The site on this DUF192 domain-containing protein from Actinomycetes poses a mixed chemical problem. A helical stretch rich in arginine lies beside loops that carry aromatic and aliphatic side chains, so a binder has to face positive charge, which is costly to take out of water, right next to nonpolar surface, which is favorable to bury.

Target sequence: MARWRDGHGTLTVHRPGGEVCVPVELAVSYRARTRGLLGRDAVQGALLLSPAASVHTFGMRMAIDVAYLDRSLRVLAVRTMAPGRLGLPRLRSRHVLEAGAGVMAGWGLVAGVSVSVG

The starting design is a 69-residue minibinder that cannot be placed on the target with confidence.

Starting sequence: MSKREREDRAVNQLILKSFVKYVRKAHKKAKTKKEKAAVFKALHNFVVNTPRGELRRAMLRELKKIFAQ

Structure prediction before any mutation:
């Protein structure tokens, strides 16, 4: 796996019916990972937090979708989180994706699906 | 203070305020001494895994303050 850094790229969801591509922002630095989606008026695609095994929604005003990813970028779980919550760490999670609430289902992000970042 | 520093401080204050609200609710919901200890341990673990800095120090201070009541 190539080393990521803060920036922008494309998330590809490798679902059985074909690929879905969406914009992704990479949050690798401590500052970016701490902020997450906080302070954003709208989410255009996904935010990838790496490394990450857990997620919080402290300071958020709206719900978000989160996906936990293992080291091979396979989805372990997808959850919708209300504002002001702490998501417990998942043992196998190495990355977390964040998006607007209800959006990940439309991308086909479900447990067992693989993604790639380009 | 730079624009970036002002923005970071504002974001940290929002996170802290939300965290404190969560901690107070969790403390109130935990009825027994054993439940309070378990809640404290989970929250403490979250705080110590927050990146070092002013936010982490403030979170830790508020967590300890609330659970000392």
């Amino acid at each position: 796996m190539a080393r990521w850094r803060d920036g922008h790229g494309t998330l590809t969801v490798h679902r059985p019916g074909g690929e879905v591509c969406v914009p992704v922002e990479l949050a690798v630095s401590y500052r970016a990972r701490t902020r997450g989606l906080l302070g954003r008026d709208a989410v255009q695609g996904a935010l990838l937090l790496s490394p990450a095994a857990s997620v919080h929604t402290f300071g958020m005003r709206m719900a978000i979708d989160v996906a936990y990813l293992d080291r091979s970028l396979r989805v372990l779980a997808v959850r919708t989180m209300a504002p002001g919550r702490l998501g417990l760490p998942r043992l196998r999670s190495r990355h977390v994706l964040e998006a607007g609430a209800g959006v990940m289902a439309g991308w086909g992000l479900v447990a067992g699906v693989s993604v790639s970042v380009g | 203070m730079s624009k970036r520093e002002r923005e970071d401080r504002a974001v940290n204050q929002l996170i802290l305020k939300s965290f404190v609200k969560y901690v107070r609710k969790a403390h109130k919901k935990a009825k027994t001494k054993k439940e309070k200890a378990a809640v404290f341990k989970a929250l403490h673990n979250f705080v110590v895994n927050t990146p070092r800095g002013e936010l982490r120090r403030a979170m830790l201070r508020e967590l300890k303050k609330i659970f000392a009541q």

All structures here are modeled, and every binding outcome is a prediction drawn from those models, not a measurement. Each candidate is made from the parent, meaning the best design so far, and mutations are always in the binder.

## Candidate 1: S18→V

In the model, the S18→V variant looks like a worse binder than the parent. The mutation replaces a small hydroxyl side chain in helix 1 with a branched, nonpolar one. Neither design settles into a reliable pose, so contacts cannot explain the difference. The starting design remains the parent.

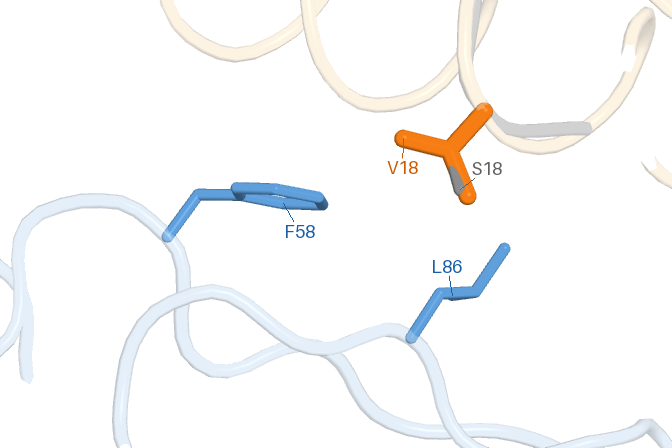
S18→V near target F58 and L86, with the old binder laid onto the new pose; the old side chain is gray, the new one orange and target residues blue. Dashes in these pictures mark polar contacts in a single prediction; only those that persist from model to model count as bonds in the text.

## Candidate 2: Y22→F

For the Y22→F variant, we'd expect binding to be stronger than the parent's. The binder now takes up a defined position, with F22 in helix 1 resting against target F58 and L86. The only chemical change is the loss of the tyrosine hydroxyl. A plausible reading is that this nonpolar patch accepts an aromatic ring but offers a buried hydroxyl nothing in exchange for the water it gives up. Y22→F is carried forward.

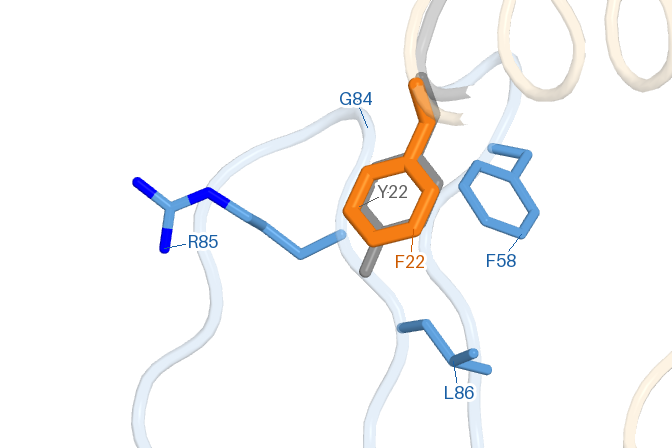
Y22→F with target F58, G84, R85 and L86.

## Candidate 3: F19→I

Set against the parent, the F19→I variant is predicted to bind far less well. In the parent, F19 in helix 1 lies against target F58, the same ring that binder F22 touches. With isoleucine, the complex loses its defined arrangement. Isoleucine is still hydrophobic, which suggests that the reach or flat face of the ring matters here. F19 stays.

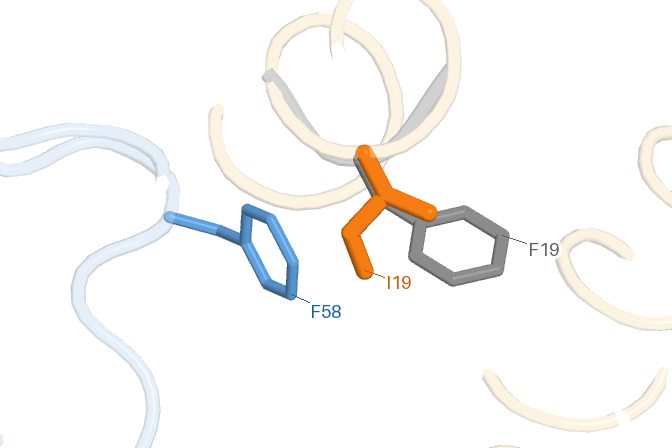
F19→I beside target F58.

## Candidate 4: S18→E

Introduced into this binder, S18→E is a predicted setback for binding. The parent's S18 sits against target F58 and forms a hydrogen bond to the backbone of target G59, whereas the glutamate variant has no dependable pose. An acid might seem suited to an arginine-rich target, but here it probably pushes a long, charged side chain against an uncharged stretch of loop. The mutation is dropped.

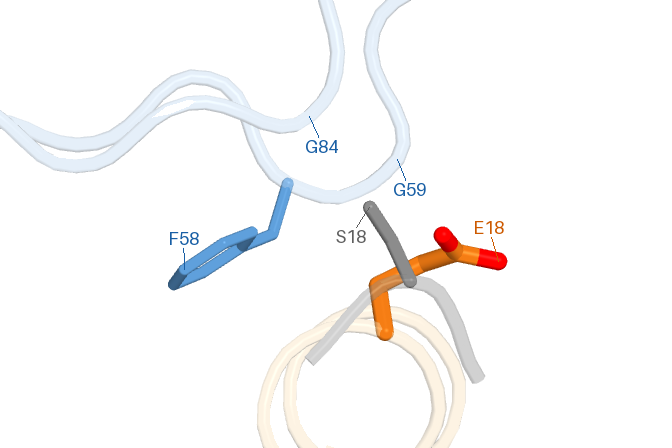
S18→E with target F58, G59 and G84.

## Candidate 5: R52→L

As modeled, the R52→L variant looks like neither a better nor a worse binder than the parent. R52, in a binder loop, has no consistent partner on the target. L52 makes a backbone hydrogen bond to target Y30, binder G53 and R56 also gain hydrogen bonds to Y30, and binder V11 meets target L38.

Meanwhile, target R31 loses its salt bridge with binder E7 and its packing against binder D8. The gains and losses may simply cancel. The parent keeps R52.

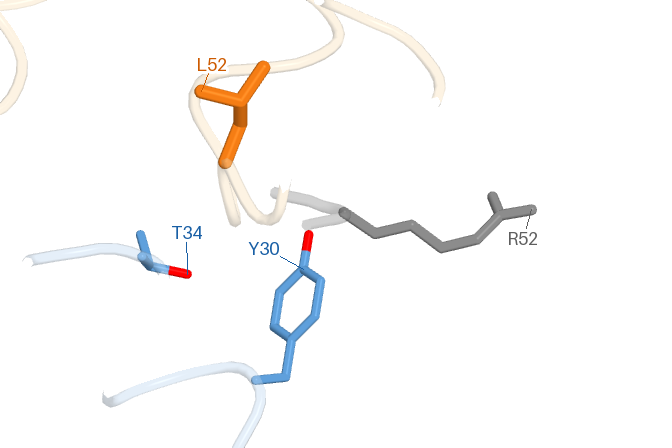
R52→L near target Y30 and T34, with the old binder superimposed on the new pose.

## Candidate 6: F46→W

With F46→W, we'd expect tighter binding than the parent's. F46 in helix 2 already lies against target H56, F58 and L86. Tryptophan keeps those contacts and adds a hydrogen bond to target S54. The indole offers both a broader ring system and an NH donor, which likely suits a nonpolar patch with a serine at its edge. F46→W joins Y22→F in the parent.

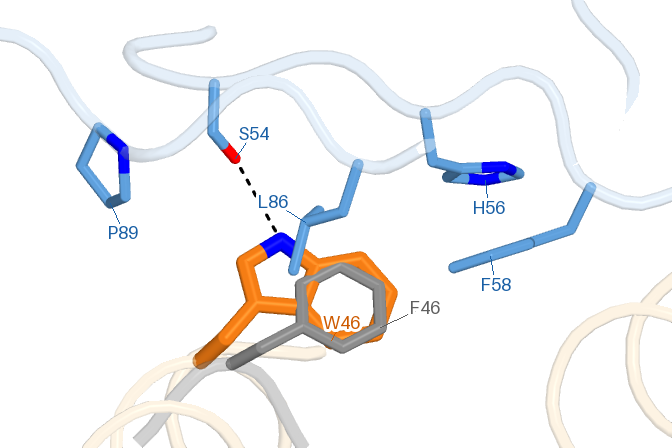
F46→W among target S54, H56, F58, L86 and P89.

## Candidate 7: R9→E

The R9→E variant is compared with the parent, and its computed binding is indistinguishable. Neither side chain at this helix 1 position makes lasting contact with the target, although binder W46 picks up a contact with target P89 elsewhere. Reversing a charge seems to do little when it has no partner within reach. The mutation is not kept.

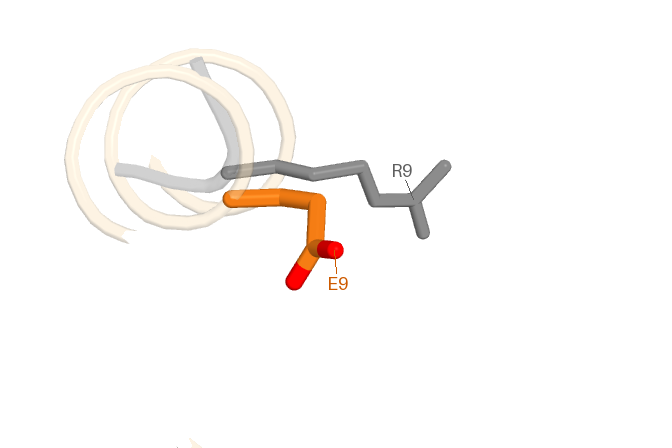
R9→E, with no target residue close enough to be drawn.

## Candidate 8: R4→Y

In this binder, R4→Y is predicted to be a step backward for binding. R4 in helix 1 rests against target R31 despite their like charges. Tyrosine removes that repulsion but only grazes R31, and a new salt bridge between binder E7 and target R35 does not make up the difference. The arginine's packing may be worth more than its charge costs, as can happen when guanidinium groups stack in water. R4 stays.

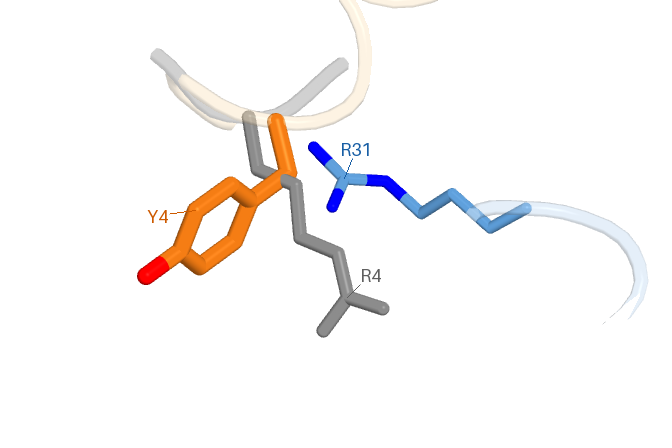
R4→Y beside target R31.

## Candidate 9: S18→I

The S18→I variant looks like a far worse binder than the parent in the prediction. Serine's fit against target F58 and its hydrogen bond to the G59 backbone give way to a complex with no trustworthy pose. Valine, glutamate and isoleucine have now all fared worse here. Each is larger than serine and lacks its hydroxyl, so crowding, the missing hydrogen bond or both could be responsible. S18 is retained.

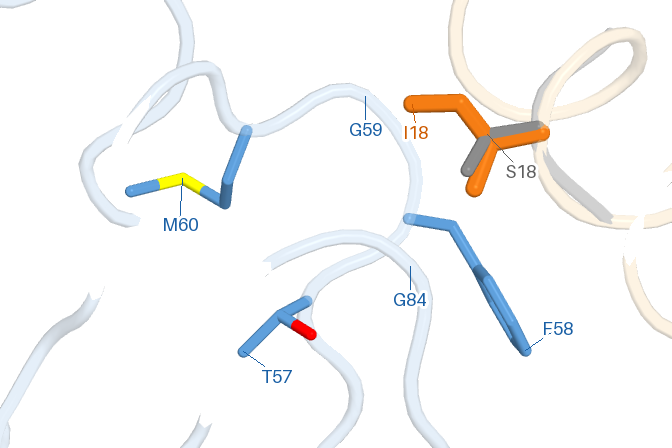
S18→I laid onto the parent's pose, with target T57, F58, G59, M60 and G84.

## Candidate 10: F22→R

For the F22→R variant, we'd expect binding to be much weaker than the parent's. The ring that covers target F58 and L86 is gone, and the binder can no longer be placed reliably. Arginine would bring a charge into that nonpolar contact. Together with the earlier tyrosine, this suggests that position 22 tolerates polar groups poorly. The parent keeps F22.

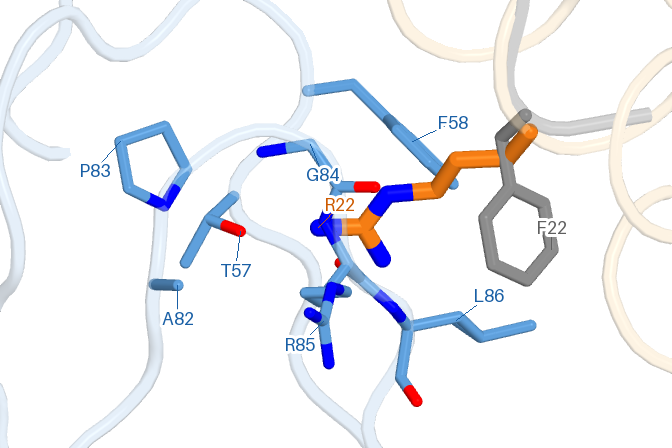
F22→R overlaid on the parent's pose, near target T57, F58 and the stretch from A82 to L86.

## Candidate 11: L43→Y

Set beside the parent, the L43→Y variant has far inferior predicted binding. L43 in helix 2 only brushes target L86, yet tyrosine here leaves the complex without a defined pose. So light a contact does not explain so large a loss. The bulkier, more polar ring may disturb how the binder's own helices fit together. L43 stays.

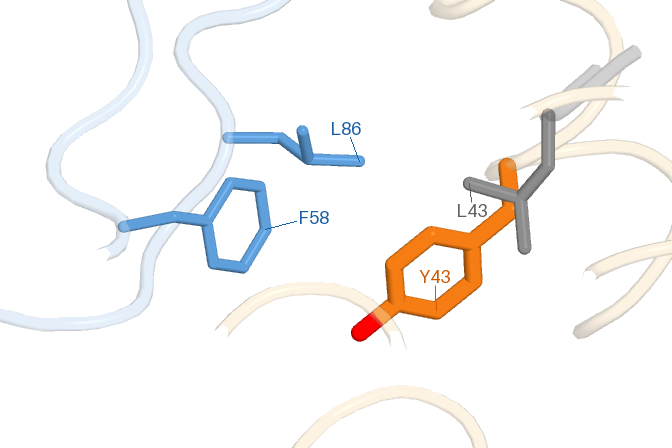
L43→Y near target F58 and L86.

## Candidate 12: F19→V

Introduced into the parent, F19→V is a large setback for computed binding. Phenylalanine reaches target F58, while the valine variant finds no clear placement. This repeats the isoleucine result, now with W46 present. Both replacements are shorter, nonaromatic and branched at the β carbon, so they probably cover F58 poorly and may also suit the helix less well. The mutation is discarded.

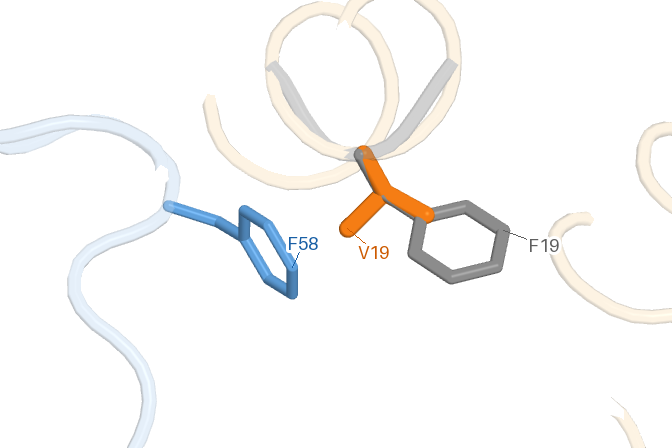
F19→V placed on the parent's pose, beside target F58.

## Candidate 13: P51→F

In the model, the P51→F variant looks like a far better binder than the parent. P51, in the binder loop, lies against target Y30, whereas F51 makes only glancing contact with target Y30, T34 and H56. The firmer gains are elsewhere: binder E7 forms a salt bridge with target R35, binder W46 reaches target P89, and binder R52 makes a backbone hydrogen bond to Y30.

The new ring's own contacts hardly account for the size of the effect. Removing proline's backbone constraint may let the loop and helices seat better together, though this candidate cannot separate losing proline from gaining phenylalanine. P51→F is carried forward.

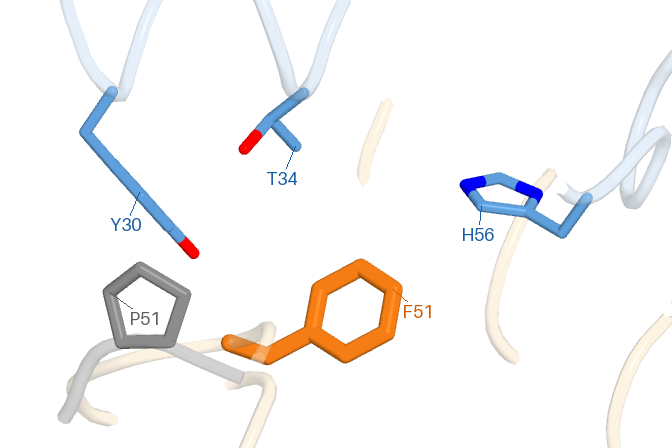
P51→F with target Y30, T34 and H56.

## Candidate 14: F19→W

For F19→W, we'd expect binding on par with the parent's. Tryptophan rests on target F58 as phenylalanine does, and binder F51 settles more firmly against target H56. Given the losses with isoleucine and valine, position 19 appears to need an aromatic ring, with no evident benefit from a larger one. F19 is retained.

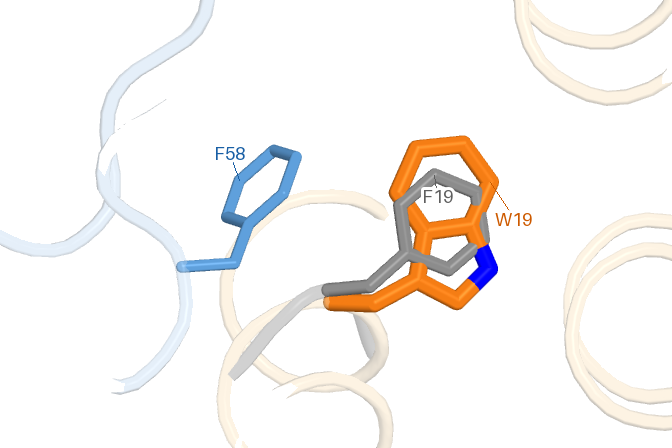
F19→W beside target F58.

## Candidate 15: I15→F

The I15→F variant is weighed against the parent, and its predicted binding is far poorer. I15 in helix 1 fits against target L38 and H56. Phenylalanine keeps H56 but trades L38 for target F58. Binder V11 now touches L38 and binder F51 presses on target T34, while the salt bridge from binder E7 to target R35 is lost.

The ring may shift the helix by crowding toward F58, which other binder residues already cover. New contacts do not necessarily mean a better fit. I15 stays.

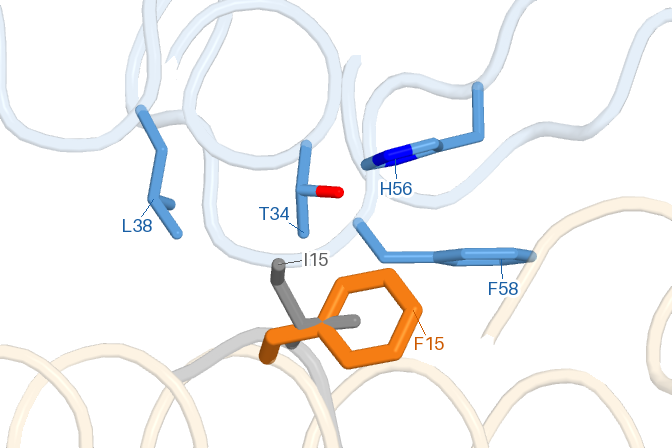
I15→F among target T34, L38, H56 and F58.

## Candidate 16: R52→I

Introduced into this binder, R52→I is predicted to be neutral for binding. Both residues lie against target Y30 and make a backbone hydrogen bond to it. Isoleucine removes a positive charge near target R33, but the salt bridge between binder D8 and target R35 disappears. As with leucine earlier, the identity of this side chain seems to matter little, perhaps because the hydrogen bond uses the main chain. The parent is unchanged.

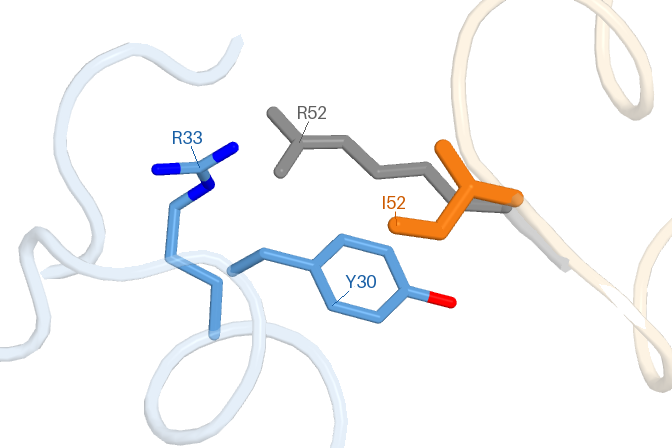
R52→I with target Y30 and R33.

## The best design and what the target favors

The best design overall is Y22→F/F46→W/P51→F. It is predicted to bind far better than the starting design, and its interface is modeled with confidence.

Final sequence: MSKREREDRAVNQLILKSFVKFVRKAHKKAKTKKEKAAVFKALHNWVVNTFRGELRRAMLRELKKIFAQ

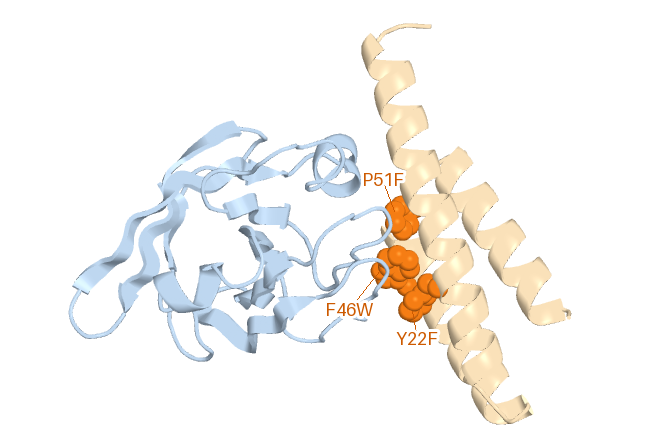
The whole final complex, with the target pale blue, the binder pale orange and the side chains of Y22→F/F46→W/P51→F as orange spheres.

The predictions favor a binder that gathers aromatic rings around target F58 and its neighbors H56 and L86. On the binder, that means phenylalanine at 22, phenylalanine or tryptophan at 19, and tryptophan at 46, where it can also hydrogen bond to target S54. Beside these rings, smaller residues fare better: serine at 18 against the target G59 backbone, and isoleucine at 15 against target L38 and H56.

At the charged end of the modeled site, binder E7 and D8 pair with target R31 and R35, supported by packing from binder R4 and V11, although only R4 among these is tested by mutation. In the binder loop, the predictions prefer phenylalanine to proline at 51, while position 52 can meet target Y30 with either arginine or an aliphatic residue.

The changes they disfavor are larger side chains at 18, β-branched ones at 19, polar or charged groups at 22, phenylalanine at 15, and tyrosine at 4 or 43. Adding an acid away from the interface brings no predicted gain, and added bulk appears to help only where the local shape has room for it.